An arginine on a strand of ribonuclease P protein component 1 marks the site examined here, meeting two glutamate and aspartate side chains from the light chain of the starting antibody Fv. Other basic residues lie nearby, along with a more hydrophobic patch.

Target sequence: MITPQNILRHELTGLDVRVEQAQNQYLNGISGLVVRETRHMVFVKTGTGVKKVAKKGVIFRFTLPSGKRVDVTGAVLDMAPEKRINMRIKR

Starting Fv: VH: QVQLVQSGAELKKPGSSVKVSCKASGYDFLLHSMNWVKQAPGQGLEWIGRIYVLVGLTHYNQDFKDKATLTVDKSTNTAYMELSSLRSEDTAVYYCARKESSEFDDWGQGTLVTVSS VL: DIQMTQSPSTLSASVGDRVTITCKASENIYDELSWYQQKPGKAPKLLIYGASNLQTGVPSRFSGSGSGTDFTLTISSLQPDDFATYYCGQSYSRSYTFGQGTKVEVK

Modelled complex:
């Protein structure tokens, strides 16, 4: 069960997401469904197509299945998904 | 146990600046944003801005973007807010507050800044 | 910016009363609204998050409802500890805003 406390160790595919703040302002407000995640990228299906969003330089707001919304600094996610799942997380 | 401990009260003259600190403990400082809130005497709450600690990205209330500067020292788990060109209207209690998810769940004790000639 | 308007600004009530405070957002904020309680000389304390979820340690006489633009905080039976100022706040936008506050005072 994904929670705000364990999201960093969870697969992101299937979560609703919004770019909350980005260093590249053209990325602000991109929102939709995470359809793929790679080492450096999150792919977001929007109403107009799939957008490729670099993890670094972005703050993501994920909506969890519970409805709770969590801001995650993308730099923390900037690694291979399988590596991230084993990452130690402090509360 | 989350704790946010702010620096002590400040008495300042108009035109000067002040830097308020907020030392965090009991959680992973890098994984959260730090927010600052103003409360003038007898008034409500006004959000000043936030800093995402790990990357240093800031966003300010438009009313404060030329007044406040937010920084962090990752090595000491301390957030700072600097207020410049102080005026009597800047007299207020200033709070730091942690955002767990979409809500401010932990607040510092507040720092009174008094600006008088 | 999203304006948050609370009513009433001041409310006189007695212990045992049902107290209702409203908060209206100038645009749709879905359920991203929180309620805070503040007593003199103290920092605000989170009561309700996500419009209707009770924060841990908050008495069950507090409840929140609403979505979209109209929200309500209800105290089902006011207790002496509940005389305080209450604020709503939205976190839907990147620029967080608070209502102006509602002071609940002894009648």
């Amino acid at each position: 069960m994904i929670t705000p406390q364990n999201i960093l160790r969870h697969e992101l595919t299937g979560l609703d997401v919004r770019v909350e703040q980005a260093q590249n302002q053209y990325l602000n407000g991109i929102s939709g469904l995470v359809v793929r995640e790679t080492r450096h990228m999150v792919f977001v299906k929007t109403g107009t197509g799939v957008k490729k969003v670099a993890k670094k330089g972005v703050i993501f707001r994920f909506t969890l299945p519970s409805g709770k919304r969590v801001d995650v600094t993308g730099a923390v996610l900037d690694m291979a998904p399988e590596k991230r799942i084993n990452m130690r997380i402090k509360r | 146990q989350v704790q946010l401990v702010q620096s002590g009260a400040e008495l300042k003259k108009p035109g000067s600046s002040v830097k308020v600190s907020c030392k965090a403990s009991g959680y992973d400082f890098l994984l959260h944003s730090m927010n600052w809130v103003k409360q003038a005497p007898g008034q409500g709450l006004e959000w000043i801005g936030r800093i995402y600690v790990l990357v240093g990205l800031t966003h300010y209330n438009q009313d404060f973007k030329d007044k406040a500067t937010l920084t962090v020292d990752k090595s000491t788990n301390t957030a700072y807010m600097e207020l410049s060109s102080l005026r009597s209207e800047d007299t207020a209690v200033y709070y730091c507050a942690r955002k767990e998810s979409s809500e401010f769940d932990d607040w510092g004790q507040g720092t009174l800044v008094t600006v008088s000639s | 910016d999203i304006q948050m308007t609370q009513s009433p600004s001041t409310l006189s009530a007695s212990v045992g009363d049902r107290v209702t405070i409203t908060c209206k957002a100038s645009e749709n904020i879905y359920d991203e609204l929180s309620w805070y309680q503040q007593k003199p000389g103290k920092a605000p304390k989170l009561l309700i998050y996500g419009a209707s979820n009770l924060q841990t340690g908050v008495p069950s006489r507090f409840s929140g409802s609403g979505s979209g633009t109209d929200f309500t905080l209800t105290i089902s039976s006011l207790q002496p500890d509940d005389f305080a100022t209450y604020y709503c706040g939205q976190s839907y936008s990147r620029s967080y805003t608070f209502g102006q506050g509602t002071k609940v005072e002894v009648k």

All structures and binding outcomes are computed, and none has been tested by experiment. Numbering runs sequentially along each chain. Residues marked heavy or light belong to the antibody, and all others to the target.

## Round 1

The swaps are heavy H32E/R50Q/E103K. Originally, heavy His32 grazes Arg91, heavy Arg50 hydrogen-bonds to Gln21, and heavy Glu103 forms a salt bridge with Lys68. Predicted binding is greatly reduced, and no reliable pose emerges. Placing a lysine where an acid faced Lys68 may cause repulsion, although any of the swaps could be responsible.

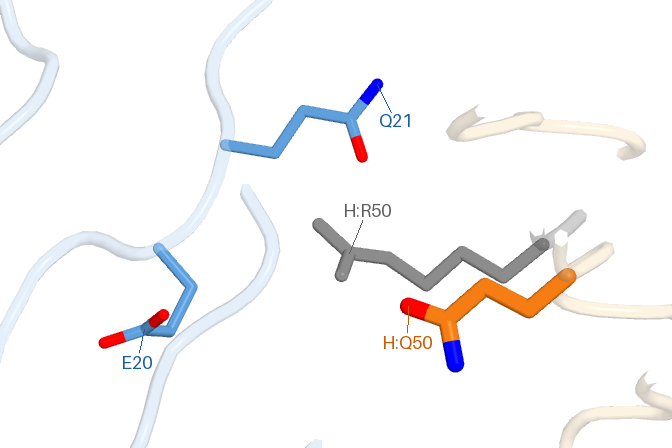
Heavy R50Q near target Glu20 and Gln21, with the old side chain gray, the new one orange and target residues blue. These views use one predicted model apiece and draw its polar contacts as dashes; the text goes by what most predictions agree on, which may be fewer bonds.

## Round 2

Heavy Y52D replaces a CDR-H2 tyrosine that rests against Ile59 and hydrogen-bonds to Asp71. This variant ranks far worse than the starting design and cannot be placed with confidence. Aspartate probably fails on both counts, offering no ring to cover Ile59 and bringing negative charge toward Asp71.

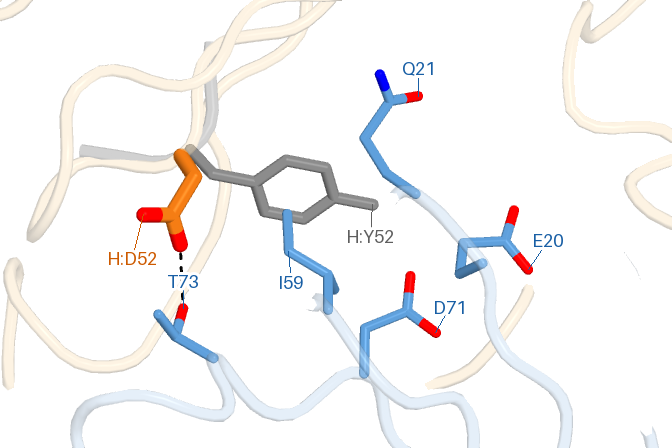
Heavy Y52D with target Glu20, Gln21, Ile59, Asp71 and Thr73.

## Round 3

Heavy Leu57, in only marginal contact with Gln21, Gln23 and Ile59, undergoes the swap L57M. Predicted binding is improved, and this design becomes the running best. The methionine lies against Gln21 and Gln23, while heavy Arg50 gains a salt bridge with Glu20. A longer, unbranched side chain seems better able to settle along the glutamines.

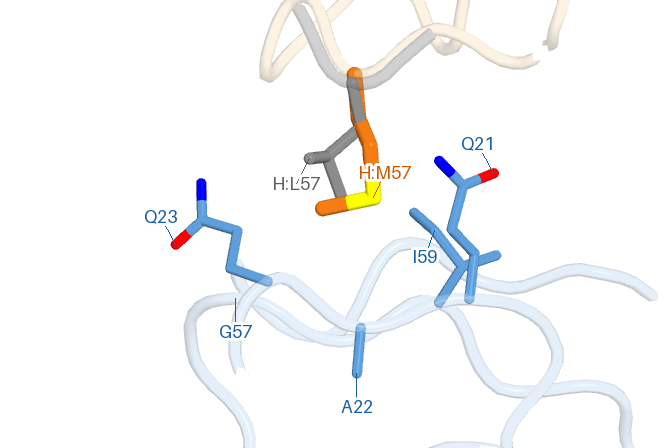
Heavy L57M with target Gln21, Ala22, Gln23, Gly57 and Ile59.

## Round 4

Heavy Y27W/S102T is combined with light D31A. Heavy Tyr27 only brushes Arg91, whereas heavy Ser102 packs against Arg69 and shares a backbone-to-backbone hydrogen bond with it, and light Asp31 pairs with its charge. The result is a poorer predicted binder than the running best. None of the new residues keeps a steady target contact, and the bridge from heavy Arg50 to Glu20 disappears. Loosening the hold on Arg69 from both chains is a likely cause.

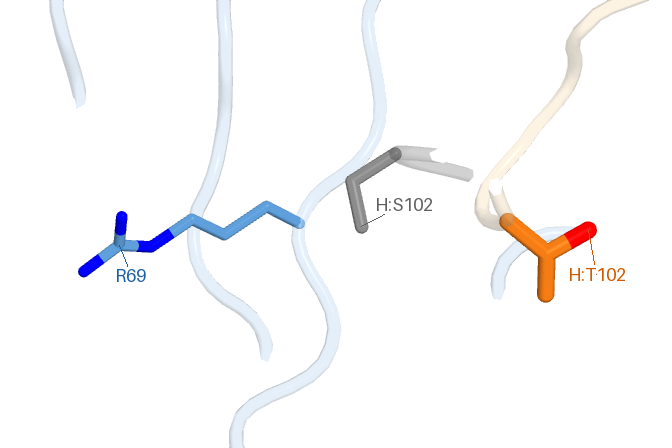
Heavy S102T beside target Arg69.

## Round 5

Heavy K99G accompanies light Q55E/Y92F. Heavy Lys99 sits near the like charge of Arg61, light Gln55 has no stable contact, and light Tyr92 hydrogen-bonds to Arg18 through its backbone. The combination is predicted to be advantageous and is carried forward.

Heavy Gly99 makes no steady contact, light Glu55 forms a salt bridge with Lys68, and light Phe92 retains the backbone bond. Heavy Glu100 now packs against Pro4, and heavy Ser102 against Arg61. Meanwhile, light Glu32 loses its bridge to Arg61, and heavy Arg50 leaves Glu20 and Gln21 to lie near Arg61. Removing a positive charge and adding a negative one plausibly suits this basic surface, but no swap can be credited alone.

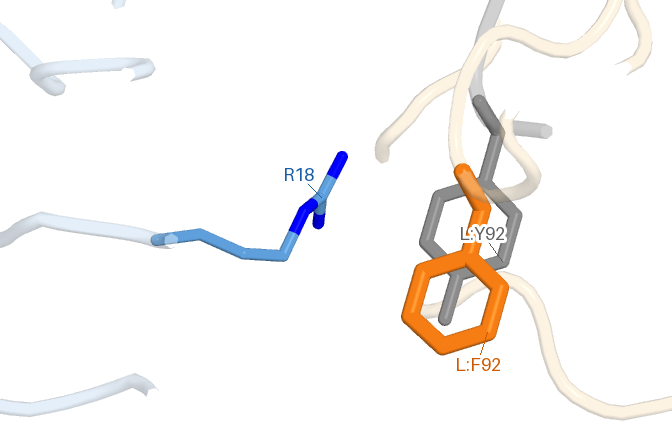
Light Y92F beside target Arg18.

## Round 6

In light E32D/N53T, the outgoing glutamate bridges Arg18 and Arg69 and packs against the latter, while the asparagine skims Ser66. The pair is predicted to weaken binding sharply. Light Asp32 holds Arg69 but not Arg18, and light Thr53 has no steady partner. Heavy Glu103 gains a bridge to Lys68 and heavy Arg50 moves off Arg61, but heavy Ser102 loses its Arg61 packing and its backbone bond with Arg69. The shorter acid may be unable to span the arginines.

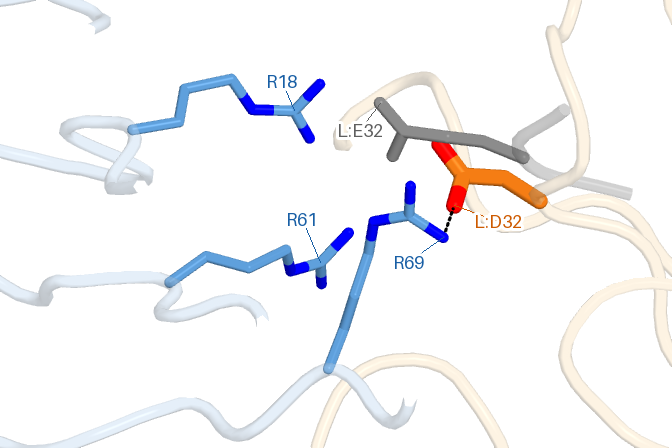
Light E32D with target Arg18, Arg61 and Arg69.

## Round 7

Light D31W/N53Y puts aromatic rings in place of the aspartate paired with Arg69 and the asparagine at the edge of Ser66. Relative to the running best, predicted binding is much reduced. Light Tyr53 packs against Ser66 and Gly67 and hydrogen-bonds to the Ser66 backbone, but light Trp31 finds no steady partner. Also lost are the contacts of heavy Asp105 with Lys68, light Tyr49 with Gly67, and light Ser91 with Arg18. These losses apparently outweigh the new packing.

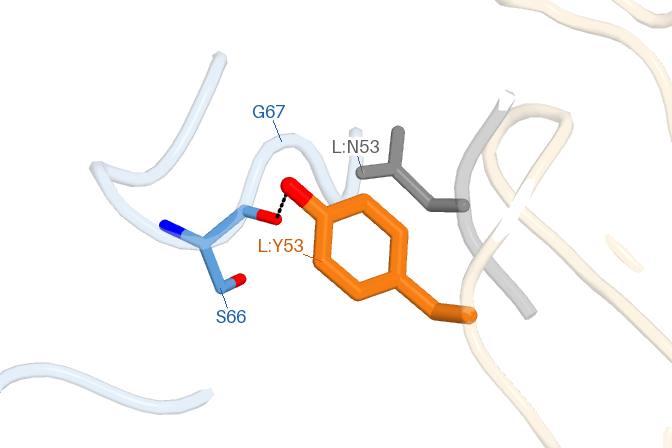
Light N53Y with target Ser66 and Gly67.

## Round 8

Light E32W alone replaces the glutamate that bridges Arg18 and Arg69. Predicted binding is essentially unchanged, so the running best stands. The tryptophan packs against Arg18, Arg61 and Arg69, while light Ser91 loses its backbone bond to Arg18 and light Arg94 its contact with Gln21. Aromatic faces associate well with arginine, which may offset the missing salt bridges.

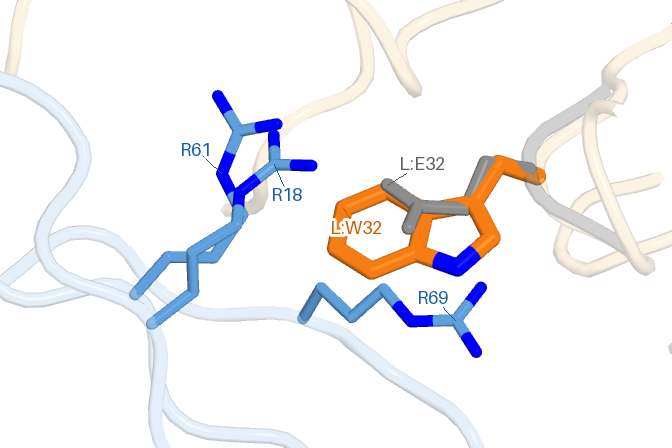
Light E32W with target Arg18, Arg61 and Arg69.

## Round 9

Light E32W, again removing the bridges to Arg18 and Arg69, is joined by heavy F104L, at a CDR-H3 position with no steady target contact. This design is a better predicted binder and becomes the running best. The tryptophan makes the same contacts, with the same losses, as before, and heavy Asp105 also gives up its bridge to Lys68. Since light E32W alone is neutral, heavy F104L appears to make the difference in this background. The leucine has no steady target contact either, so contacts do not explain the gain.

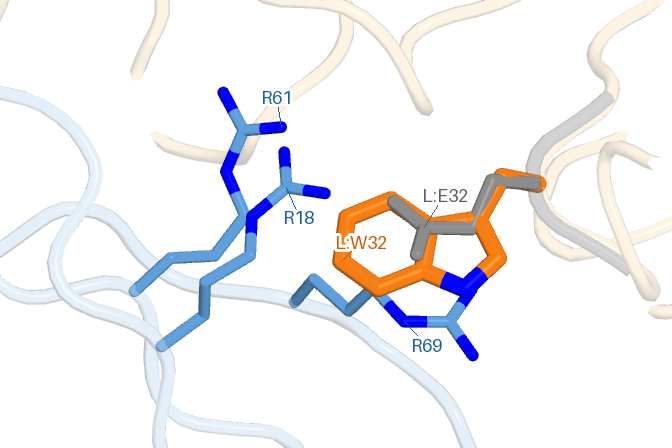
Light E32W, in the variant that also carries heavy F104L, with target Arg18, Arg61 and Arg69.

## Round 10

Light D31S exchanges the aspartate salt-bridged to Arg69 for a small neutral residue. The swap is predicted to be damaging. Serine still hydrogen-bonds to Arg69, suggesting that the negative charge itself matters. That reading also fits the alanine and tryptophan variants tried here, though both carried other swaps.

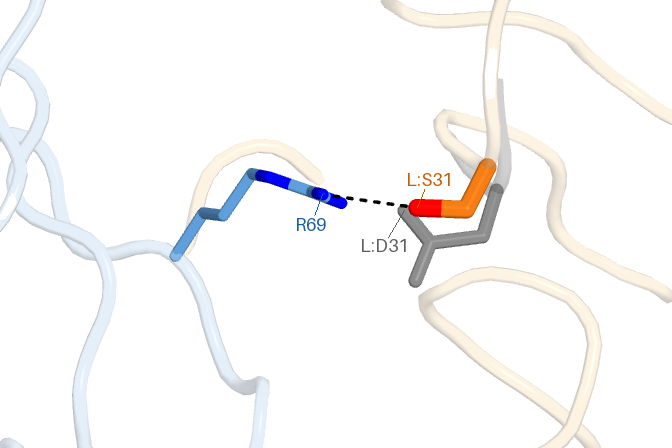
Light D31S beside target Arg69.

## Round 11

Heavy D28N and light Y96L alter residues in CDR-H1 and CDR-L3, neither in steady contact with the target. The variant ranks worse than the running best. The replacements make no steady contacts either, leaving the cause unclear; altered loop support or the loss of a negative charge is conceivable.

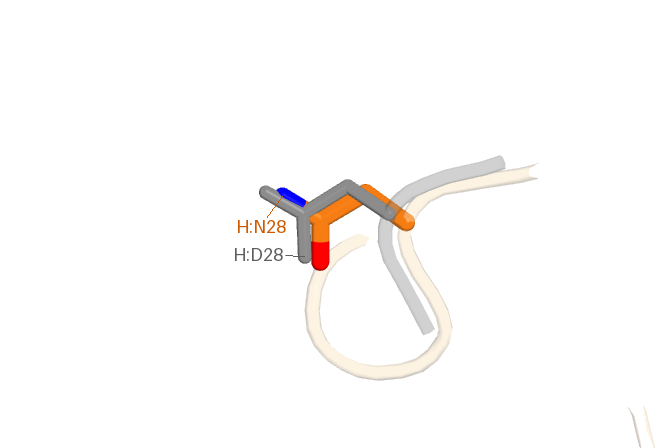
Heavy D28N, with no target residue close enough to be drawn.

## Round 12

Heavy M57L restores the original leucine in place of the methionine lying along Gln21 and Gln23. Predicted binding is reduced. Leucine packs against Gln21 and Ile59 but misses Gln23. Together with round 3, this suggests that methionine's reach toward Gln23 is useful.

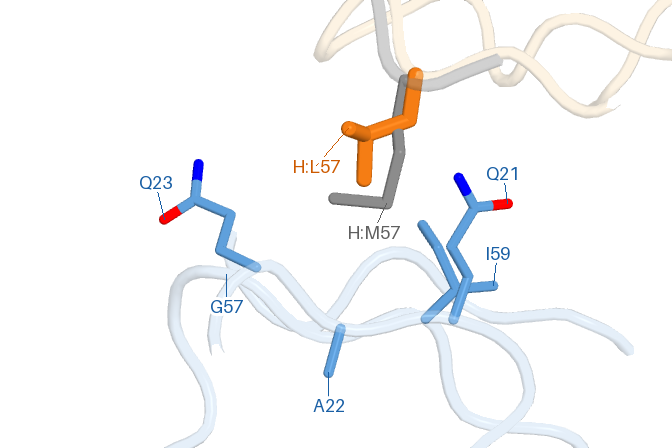
Heavy M57L with target Gln21, Ala22, Gln23, Gly57 and Ile59.

## Round 13

Heavy S101D and light S91E replace a serine packed against Lys68 and another whose backbone hydrogen-bonds to Arg61. Together they give a far poorer predicted binder. Both contacts nevertheless persist, and heavy Asp101 adds a salt bridge with Lys68. New hydrogen bonds also link heavy Ser102 to the Arg69 backbone and light Tyr96 to Arg61. The contacts do not account for the decline, which might reflect the cost of burying charged groups.

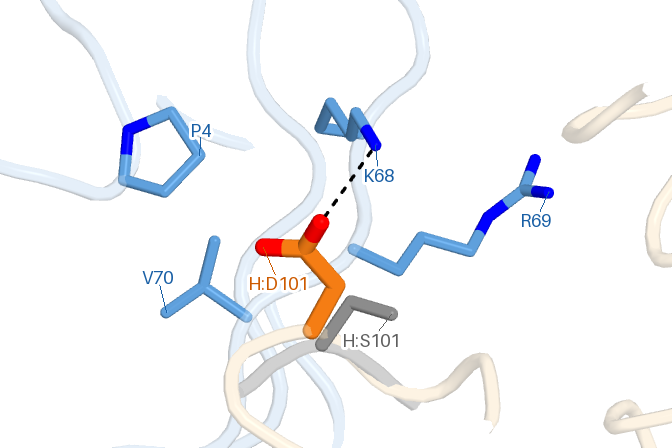
Heavy S101D with target Pro4, Lys68, Arg69 and Val70.

## Round 14

Heavy L54F is paired with light Y49L. Heavy Leu54 rests on Thr73, and light Tyr49, a framework residue, lies against Lys68. The design ranks far worse. Heavy Phe54 extends its packing to Ala75 and Val76, and light Leu49 still meets Lys68, but heavy Ser101 no longer does. Leucine may cradle the lysine less well than a ring, or the bulkier phenylalanine may shift the fit.

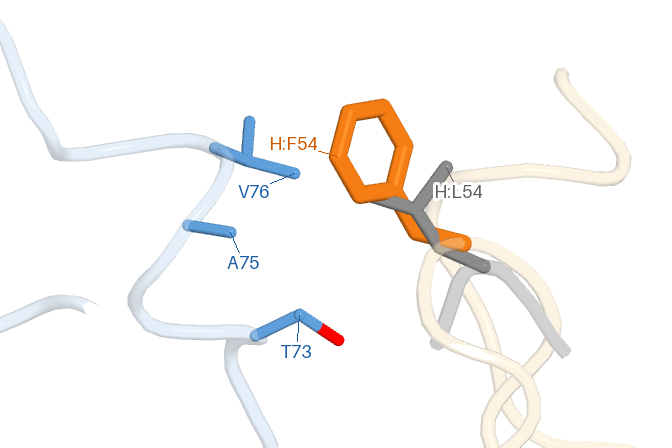
Heavy L54F with target Thr73, Ala75 and Val76.

## Round 15

Heavy V55F/S102N enlarges the valine packed against Thr73 and the serine that touches Arg61 and Arg69 and bonds to the Arg69 backbone. These swaps are predicted to weaken binding severely, leaving no dependable pose. Either could cause crowding. Tight space around heavy Ser102 would also fit the contacts lost with threonine in round 4.

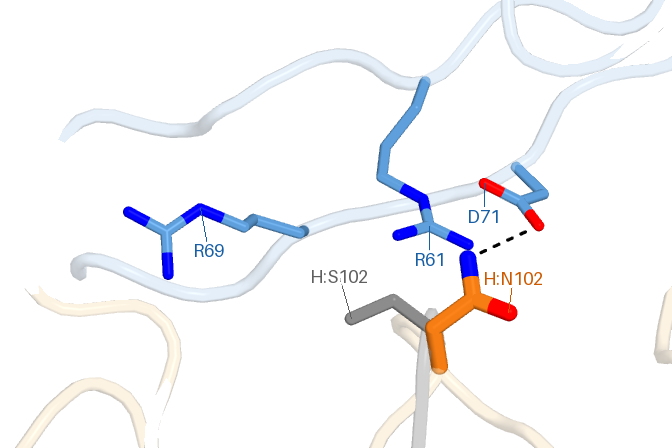
Heavy S102N with target Arg61, Arg69 and Asp71.

## Round 16

Light S91D alone changes the CDR-L3 serine whose backbone bonds to Arg61. It is predicted to be highly damaging. Yet the aspartate keeps that bond and adds a salt bridge with Arg61, and light Arg94 gains a hydrogen bond to the Glu20 backbone. As with glutamate in round 13, the contacts offer no explanation. Stripping water from an acid here may cost more than pairing it returns.

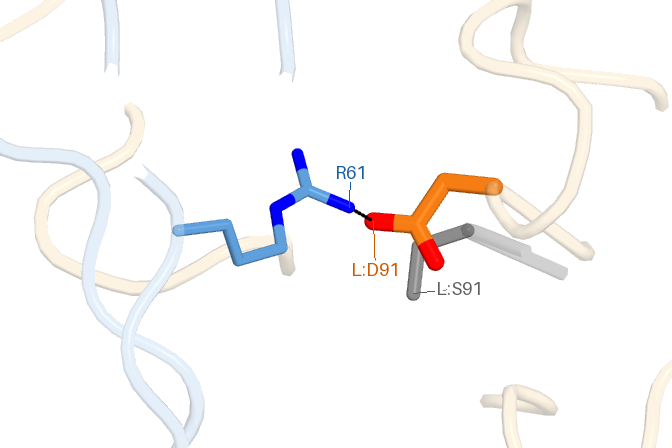
Light S91D beside target Arg61.

## The resulting design

The best design overall comes from round 9 and carries heavy L57M/K99G/F104L and light E32W/Q55E/Y92F. It ranks far better than the start in predicted binding, with a confidently modelled interface.

Final Fv: VH: QVQLVQSGAELKKPGSSVKVSCKASGYDFLLHSMNWVKQAPGQGLEWIGRIYVLVGMTHYNQDFKDKATLTVDKSTNTAYMELSSLRSEDTAVYYCARGESSELDDWGQGTLVTVSS VL: DIQMTQSPSTLSASVGDRVTITCKASENIYDWLSWYQQKPGKAPKLLIYGASNLETGVPSRFSGSGSGTDFTLTISSLQPDDFATYYCGQSFSRSYTFGQGTKVEVK

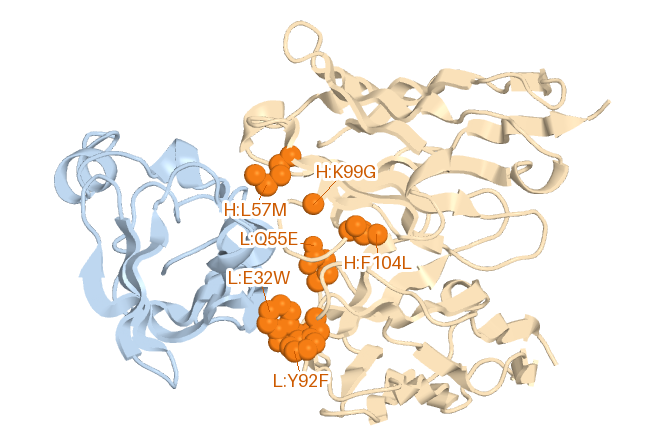
The final complex, with the target pale blue, the antibody pale orange and side chains that differ from the start as orange spheres.

## What the predictions favor

At the basic cluster of Arg18, Arg61, Lys68 and Arg69, the predictions favor selectively placed acids and close packing. Light Asp31 pairs with Arg69, and light position 32 accepts glutamate or tryptophan, both of which reach Arg18 and Arg69. Small serines suit light position 91 and, judging from combined swaps, heavy positions 101 and 102. Light Glu55 and Tyr49 meet Lys68, although neither is tested alone.

On the other side of the site, the preferred residues are heavy Tyr52 against Ile59 and Asp71, and heavy Met57 along Gln21 and Gln23. Aliphatic side chains complete this surface, with heavy Leu54 and Val55 on Thr73 and heavy Leu31 on Leu8 and Val76. Away from direct contact, leucine is favored at heavy position 104 when light Trp32 is present.

The predictions argue against neutralizing light Asp31, placing an acid at heavy position 52 or light position 91, and, less conclusively, enlarging heavy residues 54, 55 or 102. Even on this positively charged surface, an added salt bridge does not ensure better predicted binding.